An antibody approaching this site has to solve two chemical problems at once. A helical surface exposes leucines and a valine, which are best shielded from water, while acidic and basic side chains lie close by and are costly to bury without a partner. The surface belongs to a polymerase nucleotidyl transferase domain-containing protein from the Patescibacteria group, and the binder is an antibody Fv. Every structure and interface effect described here is computed, not measured.

The target, possibly one domain of the protein: MKLSKKDLQKIIKILKQHEVKSAGLFGSYARGEATKKSDIDFLIEFNNKNTKSLLDIVALKLDLEDNLKKKCDIVTKRGLHFRIRPYVKKDLIKLYD

The starting Fv, numbered sequentially along each chain: VH: QVQLQQSGPELVKPGASVKMSCKASGYISEYLVIGWVKQRTGQGLEWIGEILVGYGVAYYNEKFKDKATLTADKSSNTAYMQLSSLTSEDSAVYFCARVNLRLHSAMDYWGQGTTVTVSS VL: DIELTQSPASLSASVGETVTITCRASGNLNNKVAWYQQKQGKSPQLLVYKASNLADGVPSRFSGSGSGTQYSLKINSLQPEDFGSYYCQHSATGSPPTFGGGTKLEIK

Predicted complex (target, then binder):
């Protein structure tokens, strides 16, 4: 399963509205292995990351899910565990930076 | 579609602590956020803080950081606020409200308020 | 922290009049503004969210507008049930979500 060009445009618009500085896809959607049950995994960095909280992450997740009708998982660069970083970086498809 | 029921009024002495509750019922998401607001008689609204109930993570107004403690019980969808070292300045009505993250954190459902009176 | 200045602090008006309440911020709110009505002795009720969206069940005589640092609540053709207090609130990133000082709307 792949995201359409229209879906990607919608995603980028929502991410920018939430003050996301940079974003990429990882996981099954990035590898081209997604099914109907697959979550869409995003790696993001906020503009002012020291002023953002878990509530900002949840707000973004809900906005993406409402617009895409699919489960979304939001991971920040700051929250990414160092042991899994190489695997995420290997898969990463940049949306913008 | 969400109702918030707050605990009853409290009459307390200076220097004591009080703990009040806010129970959510109806359609409750895993991302329930409860905010707390103070209103002294004839005065405006002051934001105290908020808590993500399912995770127990709280965020505070710096003014209230040493006054208020926010906790939650996920299994009962209940948020709690404890006020410590009470003075007459703490006499107020305390509201809880659902903070709707889809509405840019607007408070869309409110409890009835808990009146705290600190007697001299 | 972003400060809100709400004006006027009090307002007298007659049934049928149109009134406007203003909320001015010390920094850009990016439309993260809500408006609340509070009748005496009652809990606040949400009127407007995202600066201009009416909450469910709110009469269409209420409207919100503005952008950046300046926002307004307009009440067309005041009804007897509209008298009470009104508050703006922001939820801008990086600042505690504070309320304006309030506007008491009284019958003239």

Initially, heavy-chain Tyr31, Glu50, Leu52, Tyr55, Tyr59 and Leu101 cover the target from Ser53 to Leu62, and light-chain Thr93 rests against its Lys52. Heavy-chain Arg102 and light-chain Lys32 form salt bridges with target Asp66 and Glu19, respectively. Each design is made from, and compared with, the best one so far, called the template.

With heavy-chain H104R and light-chain P96R, the first design is predicted to come out ahead of the starting Fv. His104, in CDR-H3, has no stable partner, whereas the longer, positively charged arginine forms a salt bridge with target Asp63. Neither residue at light-chain position 96 holds a contact. The bridge is a plausible source of the gain, though the mutations are not separated. Both enter the template.

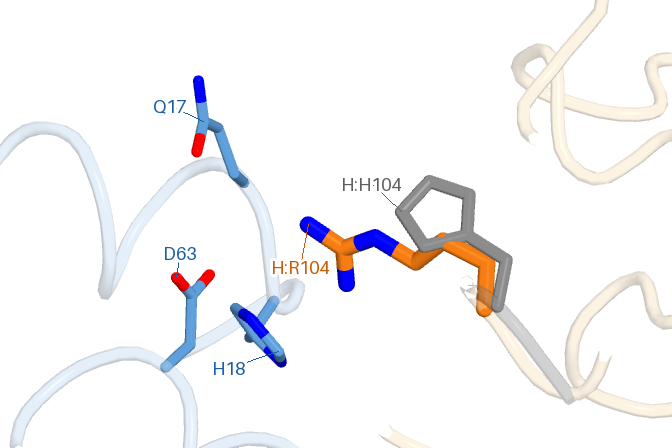
Heavy-chain H104R near target Gln17, His18 and Asp63, with the old side chain gray, the new one orange and target residues blue. Each close-up shows one of several predicted models, with close polar atoms joined by dashes; some don't hold up in repeat predictions, and the text doesn't count them.

Heavy-chain L52D with light-chain N30D appears severely detrimental to predicted binding, and no reliable complex emerges. Leu52, in CDR-H2, lies against target Leu54 and Leu55, while Asn30, in CDR-L1, grazes Glu19. One new carboxylate would face hydrocarbon and the other a like charge, so either could be responsible.

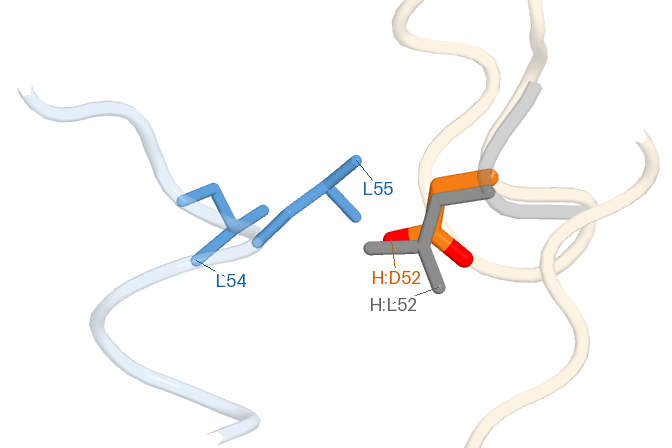
Heavy-chain L52D, overlaid on the earlier pose, with target Leu54 and Leu55.

The sequence containing heavy-chain R104L is expected to bind far more loosely. Leucine cannot reproduce the salt bridge to target Asp63, and the Fv no longer settles into a dependable pose. Without one, the lost charge cannot be distinguished from some difficulty with leucine itself.

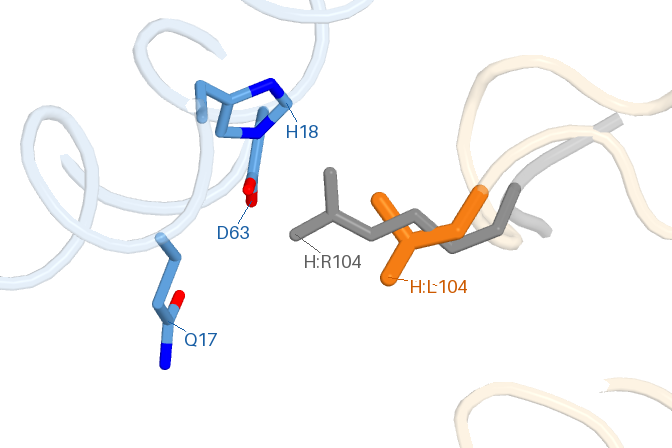
Heavy-chain R104L with target Gln17, His18 and Asp63.

The model estimates that heavy-chain V33Y greatly diminishes binding. Val33, in CDR-H1, only brushes target Leu55, which might suggest room for a larger group. With tyrosine, however, the binding arrangement becomes uncertain, perhaps because the ring crowds neighbors that already surround that leucine.

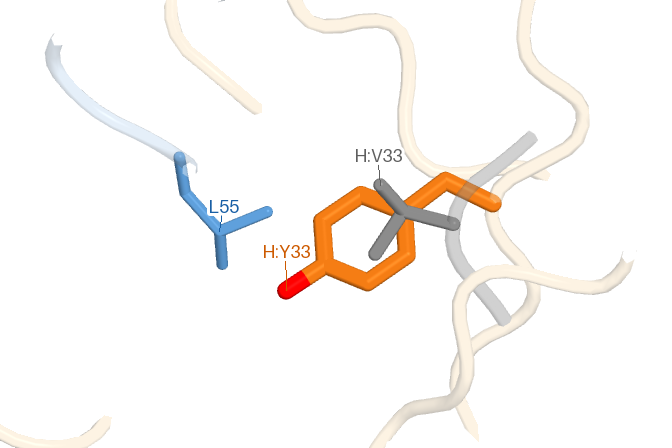
Heavy-chain V33Y beside target Leu55.

If heavy-chain V33Q is introduced, the computed verdict is severe impairment. Again no trustworthy pose results. Glutamine is slimmer than tyrosine, but both are longer than valine and end in a polar group, so the space beside target Leu55 probably suits a compact, nonpolar residue.

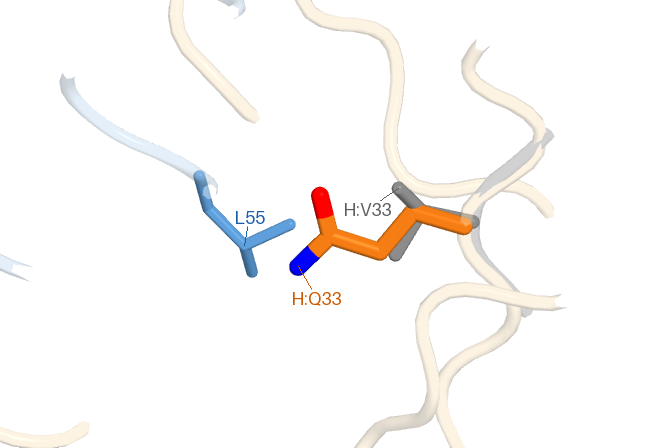
Heavy-chain V33Q, overlaid on the earlier pose, beside target Leu55.

Once heavy-chain L52E and R104V are introduced, the modelled interaction weakens sharply. The design gives up both the leucine facing target Leu54 and Leu55 and the arginine paired with Asp63, and its placement is unresolved. Both acids tried at position 52 thus accompany large losses, although neither is tested alone.

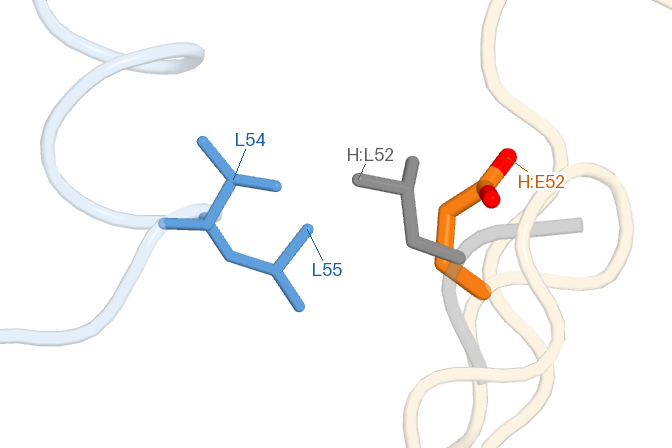
Heavy-chain L52E with target Leu54 and Leu55.

Heavy-chain R104G with light-chain N31K should, by prediction, finish about level with the template, which is retained. Gly104 has no steady contact, nor does either residue at light-chain position 31. The salt bridge to target Asp63 disappears, as does that between light-chain Lys32 and Glu19. The contacts do not explain this tolerance, but it suggests that lost charge alone does not account for the leucine result at position 104.

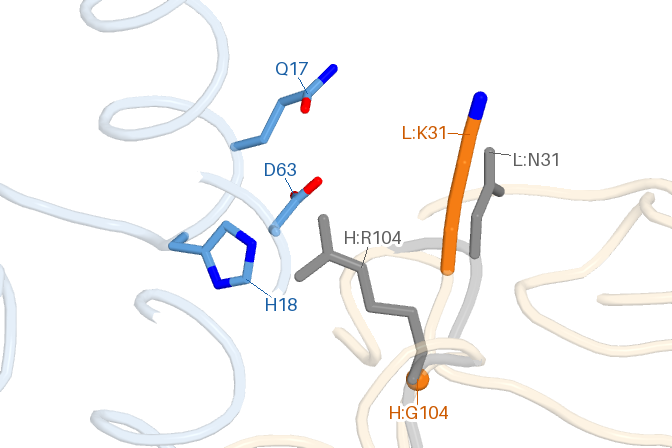
Heavy-chain R104G and light-chain N31K, with target Gln17, His18 and Asp63.

Heavy-chain E50I appears beneficial to predicted binding. Both side chains at this CDR-H2 position touch target Leu55, but isoleucine presumably offers a nonpolar surface without the cost of stripping water from a carboxylate. The surroundings adjust too. Heavy-chain Val33 now sits firmly against Leu55, light-chain Asn30 hydrogen-bonds to Glu19, and light-chain Gly94 makes a backbone-to-backbone hydrogen bond with Thr51, while light-chain Thr93 eases away from Lys52. This design becomes the template.

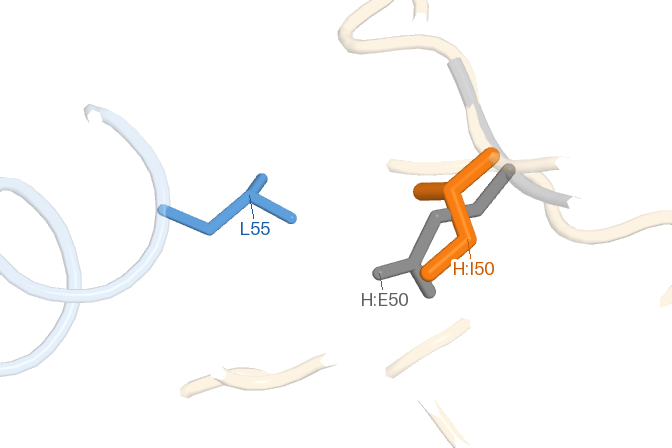
Heavy-chain E50I beside target Leu55.

The sequence containing heavy-chain I50E and R104S is predicted to bind much more loosely. The carboxylate returns to target Leu55. Arg104, which in this template leans on His18 and hydrogen-bonds to the Gln17 backbone, gives way to a serine with no lasting contact. Light-chain Thr93 gains hydrogen bonds to Glu19 and Lys52, but light-chain Gly94 loses its bond to Thr51, light-chain Ser95 leaves Leu55, and heavy-chain Arg102 fits less closely against Asp66. Undoing E50I probably explains part of the decline.

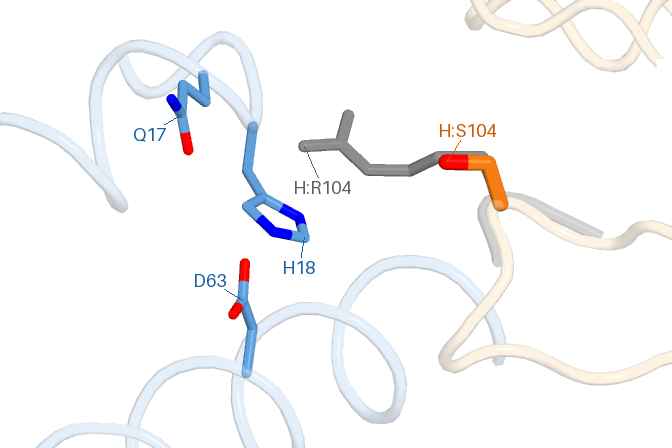
Heavy-chain R104S with target Gln17, His18 and Asp63.

The model estimates that light-chain G94S with P97I boosts binding. In place of glycine's backbone bond to target Thr51, Ser94 in CDR-L3 nestles against Leu55 and Asp56 and hydrogen-bonds to Asp56 through both backbone and side chain. It effectively takes over from its neighbor Ser95, which releases those residues. Position 97 has no steady contact before or after, although removing a proline could reshape the loop, so the credit cannot be divided. Both mutations join the template.

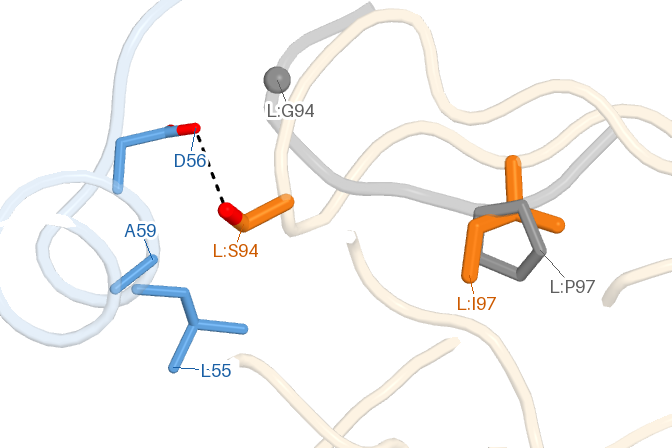
Light-chain G94S and P97I, with the old binder overlaid on the new pose, near target Leu55, Asp56 and Ala59.

For heavy-chain Y59S with light-chain K32I, the predicted verdict is major impairment. Tyr59, in CDR-H2, covers target Ser53 and Leu55 while hydrogen-bonding to the Leu54 backbone. Serine keeps a hydroxyl but seems too short for either job. Ile32 removes a possible repulsion from target Lys52, yet forfeits the salt bridge to Glu19, and light-chain Asn30 also lets go of that glutamate. Since an earlier design tolerates losing this bridge, the tyrosine may be the greater loss.

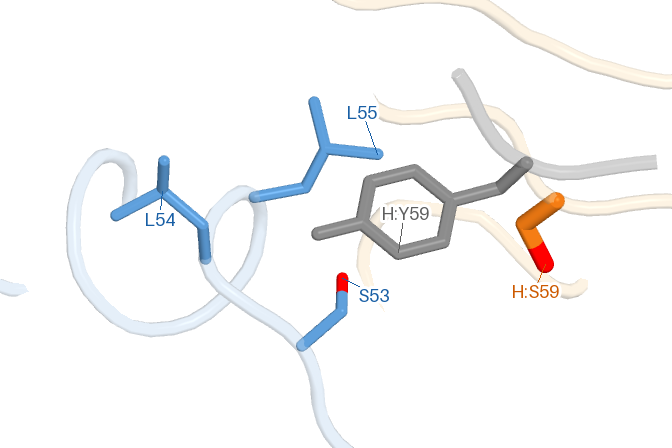
Heavy-chain Y59S with target Ser53, Leu54 and Leu55.

Once heavy-chain Y31H and L101N are introduced, the computed interaction weakens greatly, leaving no credible pose. Tyr31, in CDR-H1, spans target Val58, Lys61 and Leu62, and Leu101, in CDR-H3, fits against Leu55, Val58 and Ala59. Histidine offers a smaller ring, and asparagine resembles leucine in shape but is polar. Together they probably leave this largely hydrophobic stretch poorly covered.

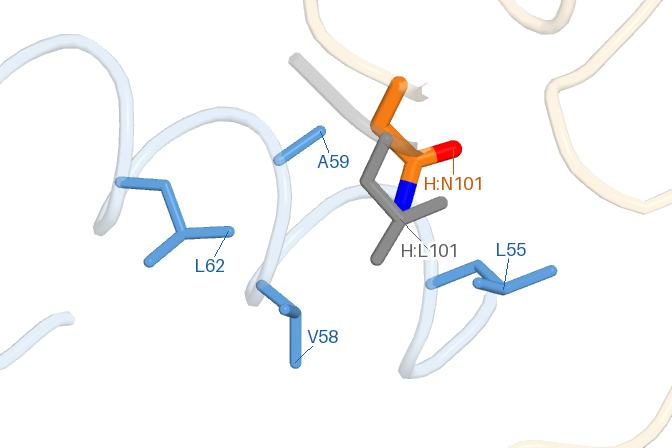
Heavy-chain L101N with target Leu55, Val58, Ala59 and Leu62.

If light-chain S94A is tested, it is expected to come out roughly level with the template. Alanine preserves the close fit against target Leu55 and Asp56 and the backbone hydrogen bond, losing only the bond made by the hydroxyl. That bond evidently adds little, perhaps because water serves the aspartate equally well. The template keeps its serine.

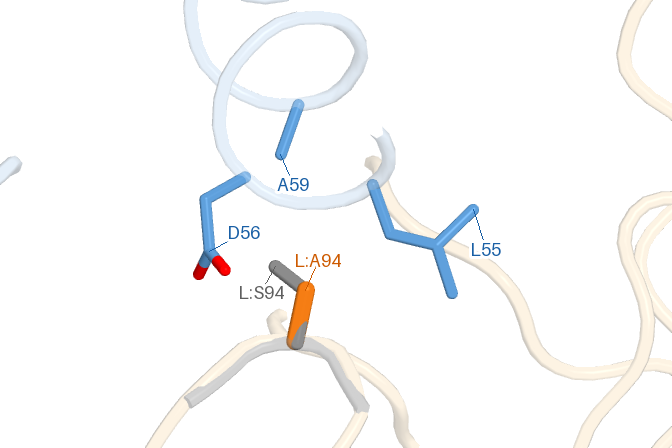
Light-chain S94A with target Leu55, Asp56 and Ala59.

Heavy-chain R104G with light-chain S94G appears detrimental to predicted binding. Arg104, which now rests on and hydrogen-bonds to target His18, is replaced by a residue without a stable partner. Gly94 keeps the backbone bond to Asp56 but loses the side-chain contacts with Leu55 and Asp56. Given that alanine suffices at position 94, and that Gly104 is tolerated in an earlier setting, the missing β-carbon at 94 is a reasonable suspect.

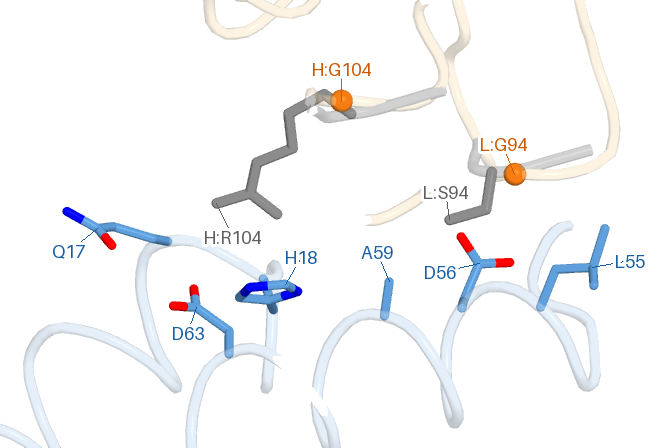
Light-chain S94G and heavy-chain R104G, with target Gln17, His18, Leu55, Asp56, Ala59 and Asp63.

The sequence containing heavy-chain R104S and light-chain S94G is predicted to bind more loosely. Serine does not recover the contact with target His18, Gly94 again holds Asp56 only through the backbone, and light-chain Asn30 loses its bond to Glu19. The recurrence supports a role for the side chain at 94, though the arginine is missing in both designs as well.

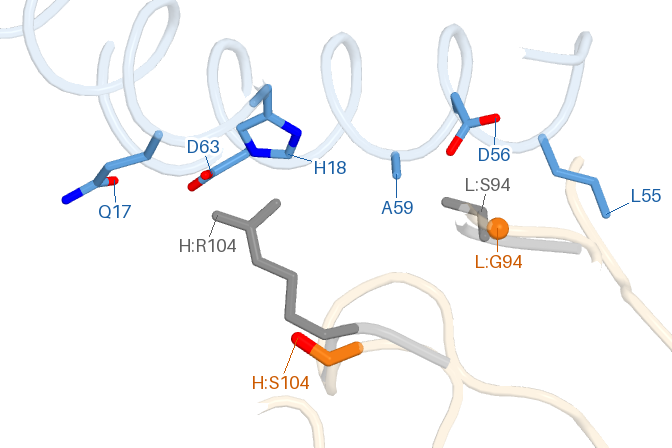
Light-chain S94G and heavy-chain R104S, with target Gln17, His18, Leu55, Asp56, Ala59 and Asp63.

The model estimates that light-chain T93N diminishes binding. Thr93, in CDR-L3, merely skims target Thr51, Lys52 and Asp56, whereas asparagine makes a hydrogen bond to the Thr51 backbone. The added contact does not explain the decline. Possibly the β-branched threonine better supports the local loop shape.

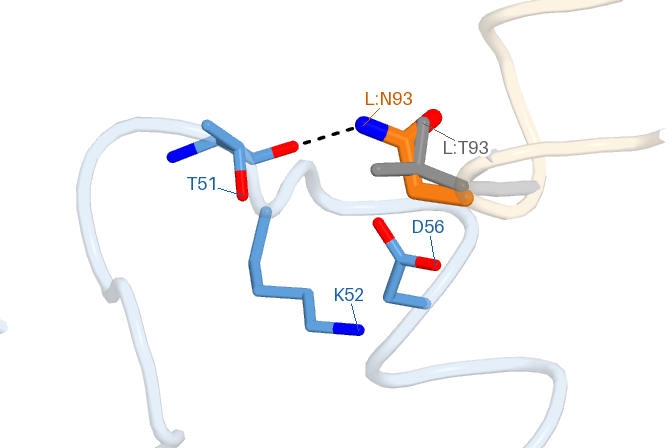
Light-chain T93N with target Thr51, Lys52 and Asp56.

If heavy-chain R104W is introduced, the computed verdict is essentially no change. Tryptophan finds no steady partner, so the contact with target His18 is lost, along with the bond from light-chain Asn30 to Glu19. Both therefore seem dispensable in this setting, and bulk alone is no obstacle at position 104. The template retains arginine.

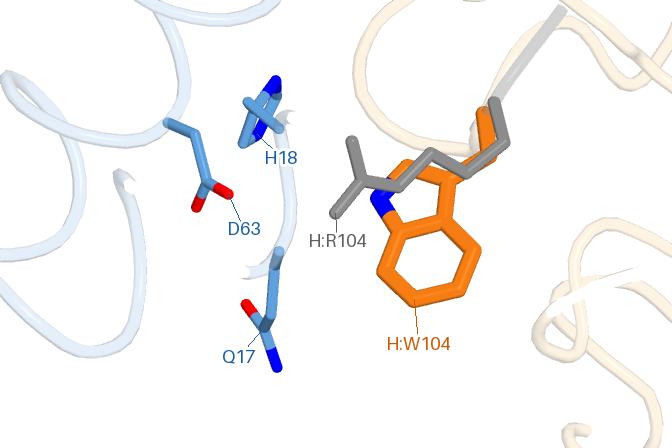
Heavy-chain R104W with target Gln17, His18 and Asp63.

The best design overall carries heavy-chain E50I and H104R with light-chain G94S, P96R and P97I. Its interface is modelled with confidence, and it is predicted to bind far better than the starting Fv.

Its sequence: VH: QVQLQQSGPELVKPGASVKMSCKASGYISEYLVIGWVKQRTGQGLEWIGIILVGYGVAYYNEKFKDKATLTADKSSNTAYMQLSSLTSEDSAVYFCARVNLRLRSAMDYWGQGTTVTVSS VL: DIELTQSPASLSASVGETVTITCRASGNLNNKVAWYQQKQGKSPQLLVYKASNLADGVPSRFSGSGSGTQYSLKINSLQPEDFGSYYCQHSATSSRITFGGGTKLEIK

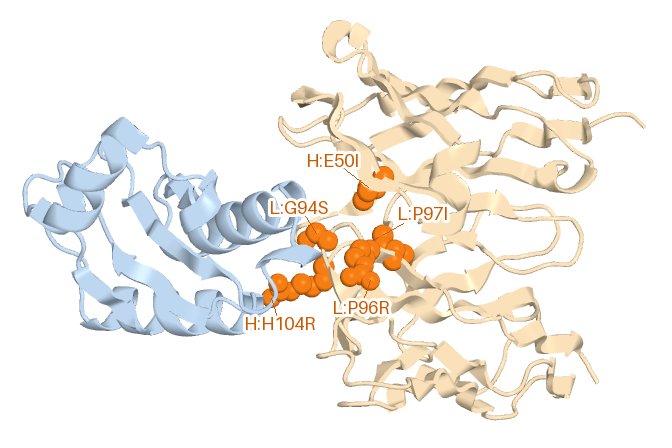
The final complex, with the target pale blue, the binder pale orange and side chains that differ from the start as orange spheres.

The predictions favor, above all, a close nonpolar enclosure for target Leu55 and its helical neighbors. That means a compact valine at heavy-chain 33, isoleucine in place of glutamate at 50, leucines at 52 and 101, and tyrosines at 31 and 59, the latter also reaching the Leu54 backbone. The evidence is direct for positions 33 and 50 and comes from paired mutations for the rest. Light-chain 94 appears to want a small side chain, serine or alanine, against Leu55 and Asp56, with threonine preferred to asparagine at 93.

Around this core, the favored design pairs heavy-chain Arg102 with Asp66, which is never tested by mutation, and light-chain Asn30 and Lys32 with Glu19. These outer polar contacts seem more negotiable where they are probed. Heavy-chain 104 accommodates arginine or tryptophan, and glycine in one setting, although leucine fares badly. The predictions argue against acids facing the target's leucines, longer polar residues at heavy-chain 33, smaller and more polar replacements along the helix, and probably glycine at light-chain 94.